The starting design was an 83-residue minibinder that lay with its third strand paired along a strand of its target, a chemotaxis phosphatase CheX-like domain-containing protein from Nocardioidaceae.

Target sequence: MNVLTFFDTDAGAAEAPSVDDVQAVTEDVWLSLLGEQEVLVPRLVPPGTPFDALGVWSAVASISGGWQGVVTIELADSVARPVTAHMLDIPAGTDATDSDVADAVGELVNMIGGNIKSLMPGPSALSLPSVAAGRAVFASDLVEACRVDISWRGEPVRVCIHVPH

Starting design: MSKEEEIRKKFEELEKFVEKERPSPEEIVEKAKEMGLEPKVQDGDEYREVDLEELKKYKNLFLLLEARPGGKPRIIIGNAFKQ

The two are predicted to dock like this:
């Protein structure tokens, strides 16, 4: 048995970007959208902890081709709405519509997904995003390969990578 | 219990069902309907009714659990990597 095989993978797991890579991609997206003063703070969250923010938005985009992976963002409504207001230049005191929020969350996962695609073997294509006011759930054929829990302005964001089993 | 809390509990129950029972796509649709969740399939920018014959061909399923204001909560069934 070769020592190198011990630390590289779980049995059956596909190659995936590192936690550090996914965190860096997410920070770059926040910087691009909101500016350099908008800081993302890592959160220490036990494995398997459900996303427990009241009111949740999720978006999913799949990468296919040279690499296969599913990119998911989940964020509290308390994150999604300020991000939406900024992206769409919505005046203070005006509520974004749910359609506006869905569009913004979809763009978040598009930008994160595009950067993940660039890190992984190619050529690959990124799917259109799927967005919902709720959680994302994955059947057993998809395994969580990476989870990044972060905070923006004290409110939770989670980015996950799932890969085929 | 508020309507939102009731929906959240349904979503949690479905998540546990999917994780623990490892159900077929058909079993997921049946469970969702029993719970009062409206199953849909994503078709580009639109959602359409579930076709069980098509759903049987799906691999690498994901579900988006959707609470809709003024409407029945839904599950949106997706096929990662579109085979």
């Amino acid at each position: 048995m070769n020592v190198l095989t011990f630390f590289d993978t779980d049995a059956g797991a596909a190659e995936a970007p590192s936690v550090d890579d996914v965190q860096a991609v997410t920070e770059d997206v926040w910087l691009s959208l909101l500016g350099e003063q908008e800081v993302l703070v890592p959160r220490l969250v036990p494995p398997g902890t459900p996303f427990d923010a009241l009111g949740v938005w999720s978006a999913v985009a799949s990468i296919s081709g040279g690499w296969q992976g599913v990119v998911t963002i989940e964020l509290a409504d308390s994150v999604a709405r300020p991000v939406t207001a900024h992206m769409l230049d919505i005046p203070a005191g005006t509520d974004a519509t749910d359609s506006d929020v869905a569009d913004a969350v979809g763009e978040l996962v598009n930008m994160i997904g595009g950067n993940i695609k660039s890190l992984m073997p190619g050529p690959s294509a990124l799917s259109l995003p799927s967005v919902a006011a709720g959680r994302a759930v994955f059947a057993s054929d998809l395994v969580e390969a990476c989870r990044v829990d972060i905070s923006w302005r004290g409110e939770p964001v989670r980015v996950c990578i799932h890969v085929p089993h | 219990m508020s309507k939102e809390e009731e929906i959240r509990k349904k979503f949690e129950e479905l998540e546990k069902f999917v994780e623990k029972e490892r159900p077929s796509p058909e079993e997921i649709v049946e469970k969702a309907k029993e719970m009062g969740l409206e199953p849909k399939v994503q078709d580009g920018d639109e959602y359409r009714e579930v076709d069980l014959e098509e759903l049987k061909k799906y691999k690498n399923l994901f579900l988006l659990l959707e609470a809709r204001p003024g409407g029945k909560p839904r599950i949106i069934i997706g096929n990662a990597f579109k085979q």

Binder residues Leu61, Leu63, Leu65 and Ala67 made backbone hydrogen bonds along the target's Ala133 to Ala139 stretch. Between them, the binder's Phe62 and Leu64 covered a largely nonpolar patch that included target Val60, Ala132 and Phe138. The binder's first helix leaned on target Val137, and its Phe81 reached from a loop to the surface around target Val70. All structures and effects on binding described here were computed, and none was measured.

## Mutant 1: L61V

Binder Leu61, in the third strand, shared a backbone hydrogen bond with target Ala139. With L61V, the complex was predicted to be more stable. Valine kept that bond and also packed against target Ala139, while binder Phe81 gained contact with target Ile63. Side chains that branch at the beta carbon favor strands, so valine may have steadied the pairing. This became the working design.

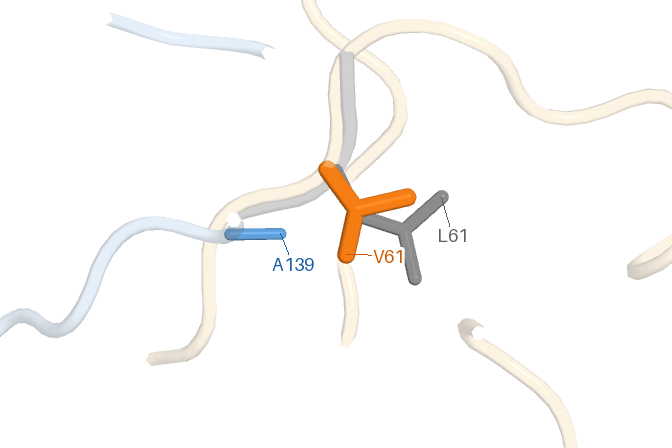
L61V beside target Ala139, with the old side chain in gray, the new one in orange and the target in blue. Dashes in these pictures mark polar contacts in a single prediction; the text counts only contacts that most of the models share.

## Mutant 2: E66I+A80I

Binder Glu66, in the third strand, rested on target Ala132, and loop residue Ala80 grazed target Ser62, Val70 and Leu142. The computed verdict was that E66I+A80I weakened binding greatly. The binder could no longer be placed reliably, leaving no new contacts to interpret. A bulkier residue 80 might have crowded the loop, but neither substitution was tested alone.

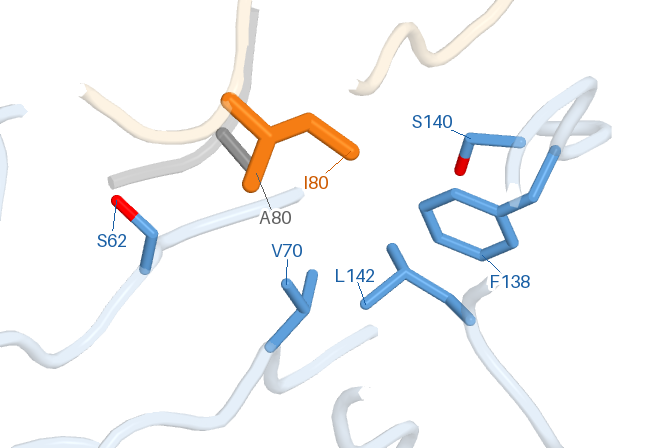
A80I with target Ser62, Val70, Phe138, Ser140 and Leu142.

## Mutant 3: F81Y

Binder Phe81 sat against target Ser62 to Ser64, Gln68 to Val70, Leu142 and Pro164. The F81Y mutant's predicted affinity decreased sharply. Tyrosine hydrogen-bonded to the backbone of target Gly69 but lost the target's Ser62 to Ser64 stretch. Accommodating the hydroxyl probably shifted the ring, and the new bond apparently did not repay the lost packing.

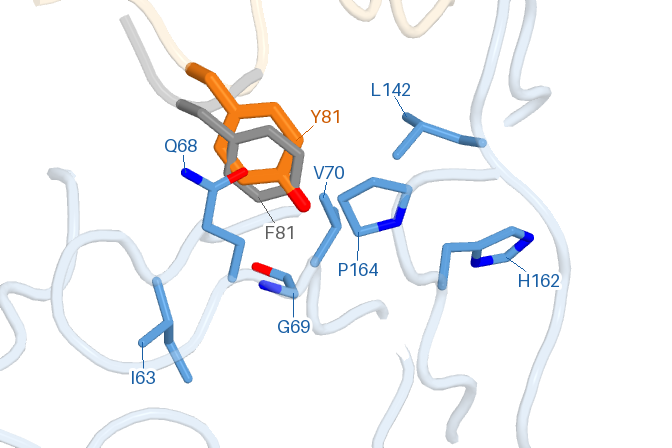
F81Y among target Ile63, Gln68, Gly69, Val70, Leu142 and Pro164.

## Mutant 4: Q42T+L64V

Binder Gln42, in the first strand, hydrogen-bonded to target Ser130, while binder Leu64 covered target Ser130, Val131, Ala132 and Ala136. The Q42T+L64V mutant was expected to lose a great deal of affinity. Thr42 scarcely reached target Ser130, and Val64 retained only target Ala132. Both replacements suit strands, but they were probably too short to span the gap here. Their shares of the loss could not be separated.

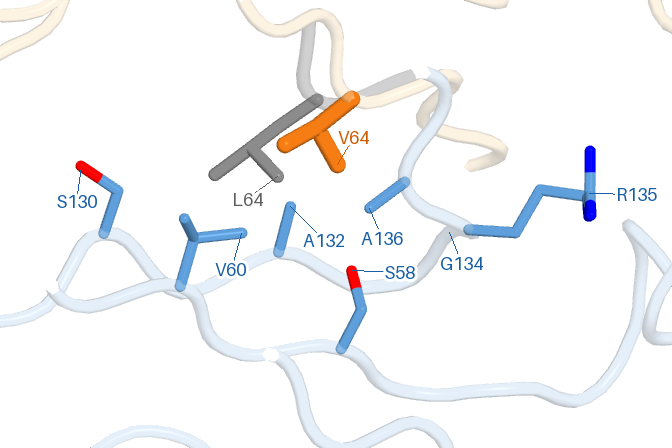
L64V with target Val60, Ser130, Ala132 and Ala136.

## Mutant 5: N60H+Q83F

Binder Asn60, just before the third strand, bonded to the backbone of target Asp141 and touched target Leu142. The binder's terminal Gln83 had no lasting contact. The predicted call for N60H+Q83F was enhanced binding.

His60 hydrogen-bonded to target Asp141 and stayed against target Leu142, while Phe83 spread over target Ser62, Ser64 and Ala125 to Ser127. Binder Arg22 and Leu65 also gained bonds to the target backbone at Ser140 and Gly134, respectively. Burying more surface under an aromatic ring could have helped, as could the histidine's bond. Both substitutions joined L61V in the working design.

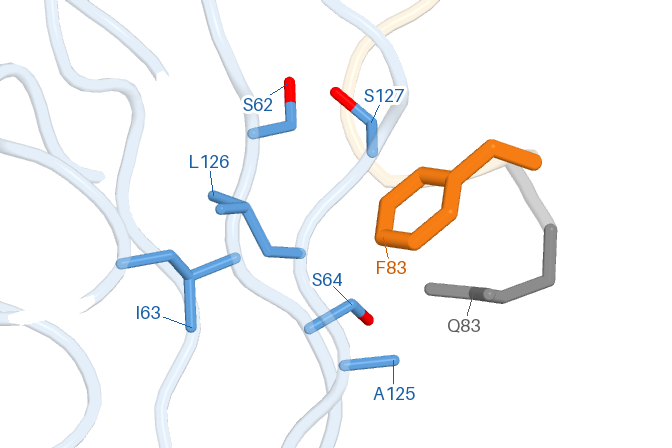
Q83F with target Ser62 to Ser64 and Ala125 to Ser127.

## Mutant 6: E12Y

Binder Glu12, in the first helix, made no persistent contact with the target. In the model, E12Y appeared to leave the binder no better or worse at binding. Tyrosine only brushed target Pro50, probably burying too little surface to matter, and it was not kept.

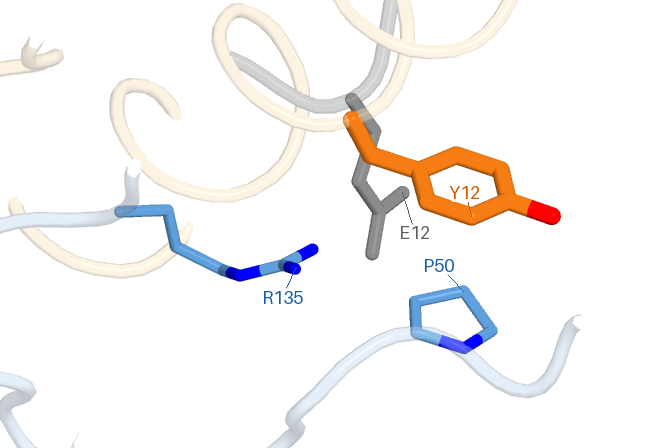
E12Y with target Pro50 and Arg135.

## Mutant 7: E66D

Binder Glu66 lay against target Ala132. With E66D, the complex was predicted to be about as stable as before. Aspartate kept that contact and added a hydrogen bond to the backbone of target Ala133. Other bonds formed elsewhere, but binder Val61 and Leu65 lost their packing on target Ala139 and Arg135, respectively. Gains and losses may have cancelled, and the working design stayed unchanged.

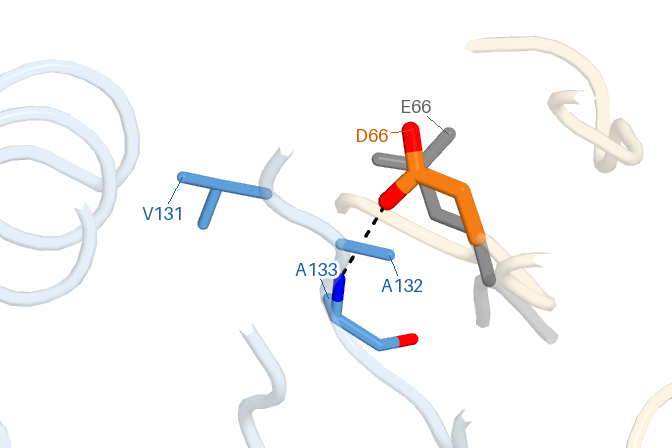
E66D beside target Val131, Ala132 and Ala133.

## Mutant 8: F62V

Binder Phe62 projected from the third strand onto target Val60, Ser130 and Phe138. The prediction was that F62V weakened binding severely. Valine touched target Val60, Val70 and Phe138 but not Ser130, and binder Leu65 lost its backbone bond to target Gly134. Binder Phe81 and Phe83 also gave up some packing. The large ring likely filled space that valine could not, helping to seat its neighbors.

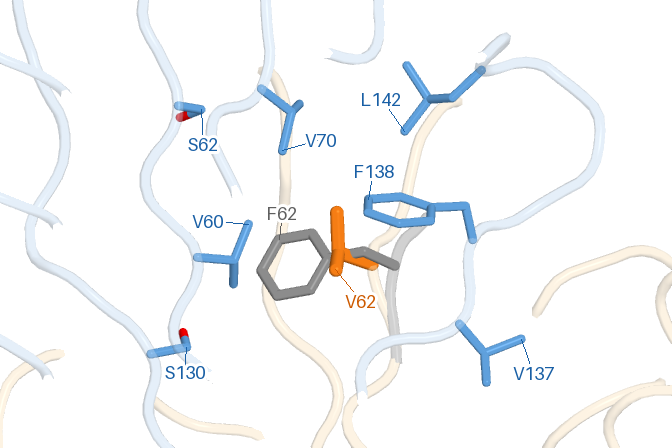
F62V with target Val60, Val70, Ser130 and Phe138.

## Mutant 9: K20N

Binder Lys20, in the first helix, had no regular partner on the target. The K20N mutant's predicted affinity was maintained. Asparagine found no partner either, which plausibly explained why removing the charge mattered so little. The working design kept its lysine.

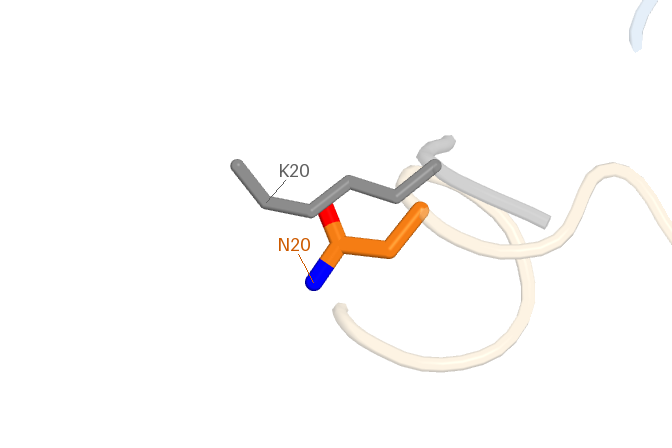
K20N, with no target residue close enough to be drawn.

## Mutant 10: L65K

Binder Leu65, in the third strand, made backbone bonds with target Gly134 and Arg135 and lay against target Arg135 and Val137. The L65K mutant was expected to lose much of its affinity. Lysine preserved the packing, but the backbone bonds disappeared. A positive charge next to the target's arginine and a nonpolar valine may have pried the strands apart, showing how a side chain can matter to backbone pairing.

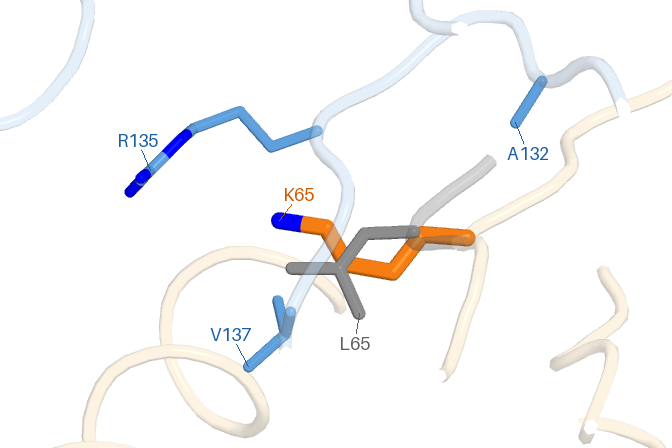
L65K beside target Ala132, Arg135 and Val137.

## Mutant 11: Q42F+F62Y+E66I

Binder Gln42 bonded to target Ser130, binder Phe62 covered target Val60, Ser130 and Phe138, and binder Glu66 met target Ala132. For Q42F+F62Y+E66I, the predicted call was greatly reduced binding.

Phe42 traded the hydrogen bond for packing along target Leu128 to Ser130, Tyr62 lost target Ser130, and Ile66 stayed on target Ala132. Binder Leu65 lost its bond to target Gly134. A hydroxyl in a mostly nonpolar site may have been costly, although Ile66 was also present in the poorly rated mutant 2. No single substitution could be blamed.

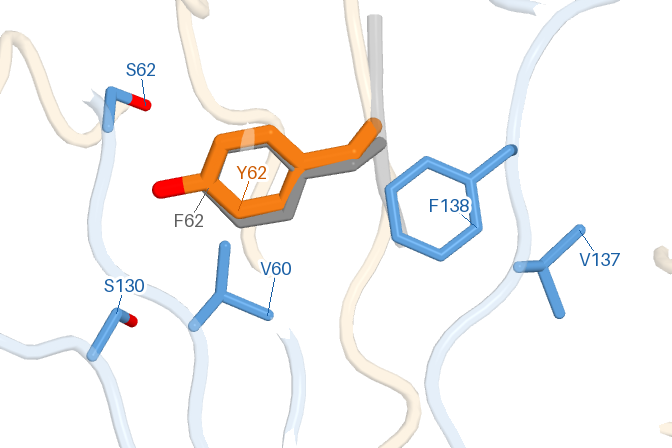
F62Y with target Val60, Ser62, Ser130, Val137 and Phe138.

## Mutant 12: F62V+F83Q

Binder Phe62 rested on target Val60, Ser130 and Phe138, and binder Phe83 on target Ser62, Ser64 and Ala125 to Ser127. In the model, F62V+F83Q appeared to leave the binder worse at binding. Val62 again lacked contact with target Ser130, and the restored Gln83 exchanged broad packing for a hydrogen bond to target Ser64.

Losing the ring at position 62 was probably enough to account for the decline. Yet the pair fared less badly than F62V alone, which the contacts did not clearly explain, and this cautioned against crediting Phe83 alone for mutant 5.

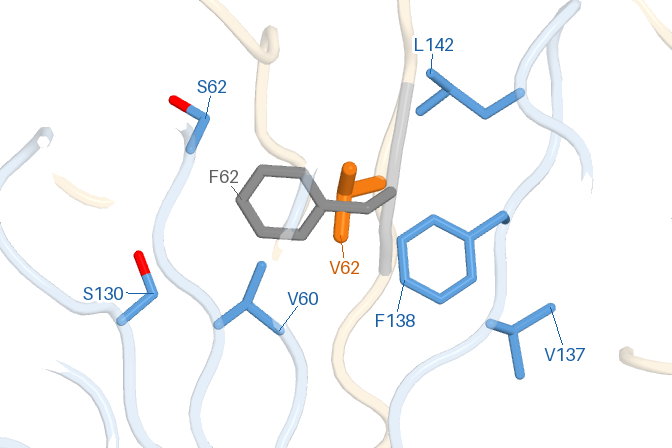
F62V with target Val60, Ser130, Phe138 and Leu142.

## Mutant 13: V18F

Binder Val18, in the first helix, touched target Val137. With V18F, the complex was predicted to be less stable. Phenylalanine extended across target Val137 to Ala139, but binder Val61 and Leu63 lost their packing on target Ala139 and Val137, respectively. The ring seemed to win its contacts at the expense of the paired strand.

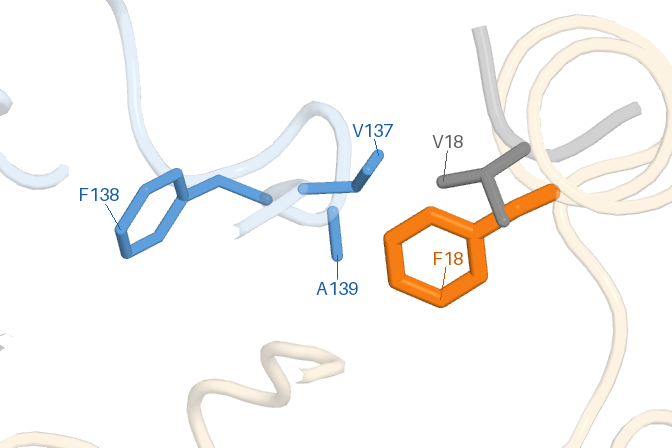
V18F beside target Val137, Phe138 and Ala139.

## Mutant 14: E66D+G71E

Binder Glu66 contacted target Ala132, while binder Gly71, in a loop, had no stable contact. The computed estimate was that E66D+G71E left binding essentially unchanged. Asp66 again bonded to the backbone of target Ala133, with the same losses elsewhere as in mutant 7. Glu71 did not engage the target and apparently added little. The pair was not adopted.

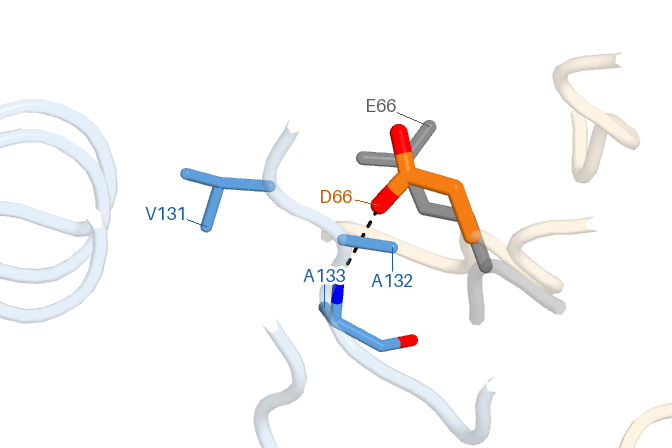
E66D with target Val131 to Ala133.

## Mutant 15: Y47I

Binder Tyr47, in the second strand, only skimmed target Val131. The Y47I mutant's modelled affinity stayed about the same. Isoleucine made no consistent contact, suggesting that the ring had contributed little. Binder Leu65 lost its bond to target Gly134 here too, so that loss alone was unlikely to explain the earlier declines. Tyrosine was retained.

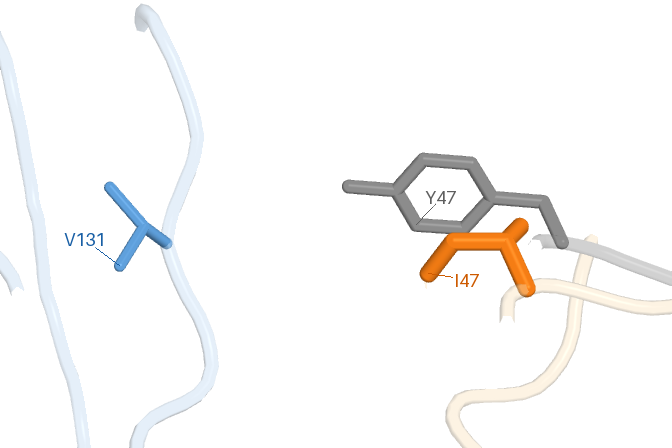
Y47I near target Val131.

## Mutant 16: K20N+R22D+E66D

Binder Lys20 had no lasting contact, binder Arg22 reached from a loop to touch target Ser140 and bond to its backbone, and binder Glu66 lay on target Ala132. The K20N+R22D+E66D mutant was predicted to gain affinity.

Asp22 hydrogen-bonded to target Ser140, Asp66 bonded to the backbone of target Ala133, and Asn20 stayed free. Binder His60, Leu64 and Arg68 gained packing on target Pro164, Val60 and Trp57, respectively. Since K20N and E66D had each been neutral alone, the gain likely came from R22D or from the combination. A short carboxylate is a good acceptor for a serine hydroxyl, but R22D was never isolated. All three substitutions were carried forward.

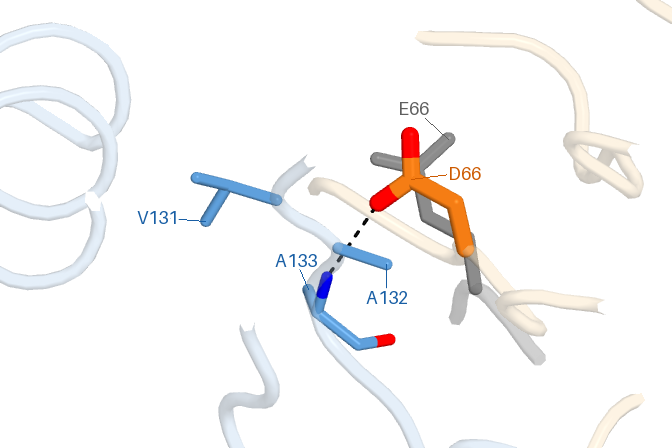
E66D next to target Val131, Ala132 and Ala133.

## The resulting design and what the target wants

The best design overall was mutant 16, carrying K20N+R22D+N60H+L61V+E66D+Q83F. It was predicted to bind far better than the starting design, with a confidently modelled interface.

Final design: MSKEEEIRKKFEELEKFVENEDPSPEEIVEKAKEMGLEPKVQDGDEYREVDLEELKKYKHVFLLLDARPGGKPRIIIGNAFKF

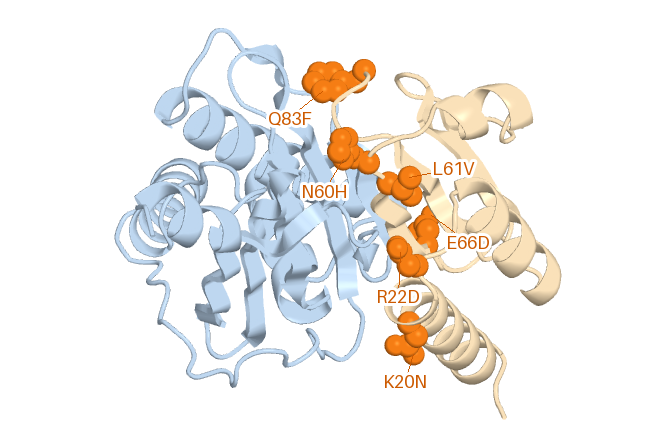
The final complex, with the target in pale blue, the binder in pale orange and the side chains that differ from the start as orange spheres.

The predictions favored a binder strand paired with the target's Ala133 to Ala139 backbone and lined with nonpolar side chains: valine at binder position 61, phenylalanine at 62, leucine at 65 and probably leucine at 64. Beside that strand, they favored a compact valine at 18 over target Val137 and phenylalanine at 81 near target Val70. Support was less direct for histidine at 60, phenylalanine at 83, aspartates at 22 and 66, and keeping glutamine at 42, because it came from combined substitutions.

The predictions argued against shrinking the binder's Phe62, adding a hydroxyl to its Phe81, placing lysine at 65 beside target Arg135, or crowding the strand with a ring at 18. Substitutions with little or no reach to the target changed little on their own, and new contacts tended to help predicted binding only when the central packing and strand pairing largely survived.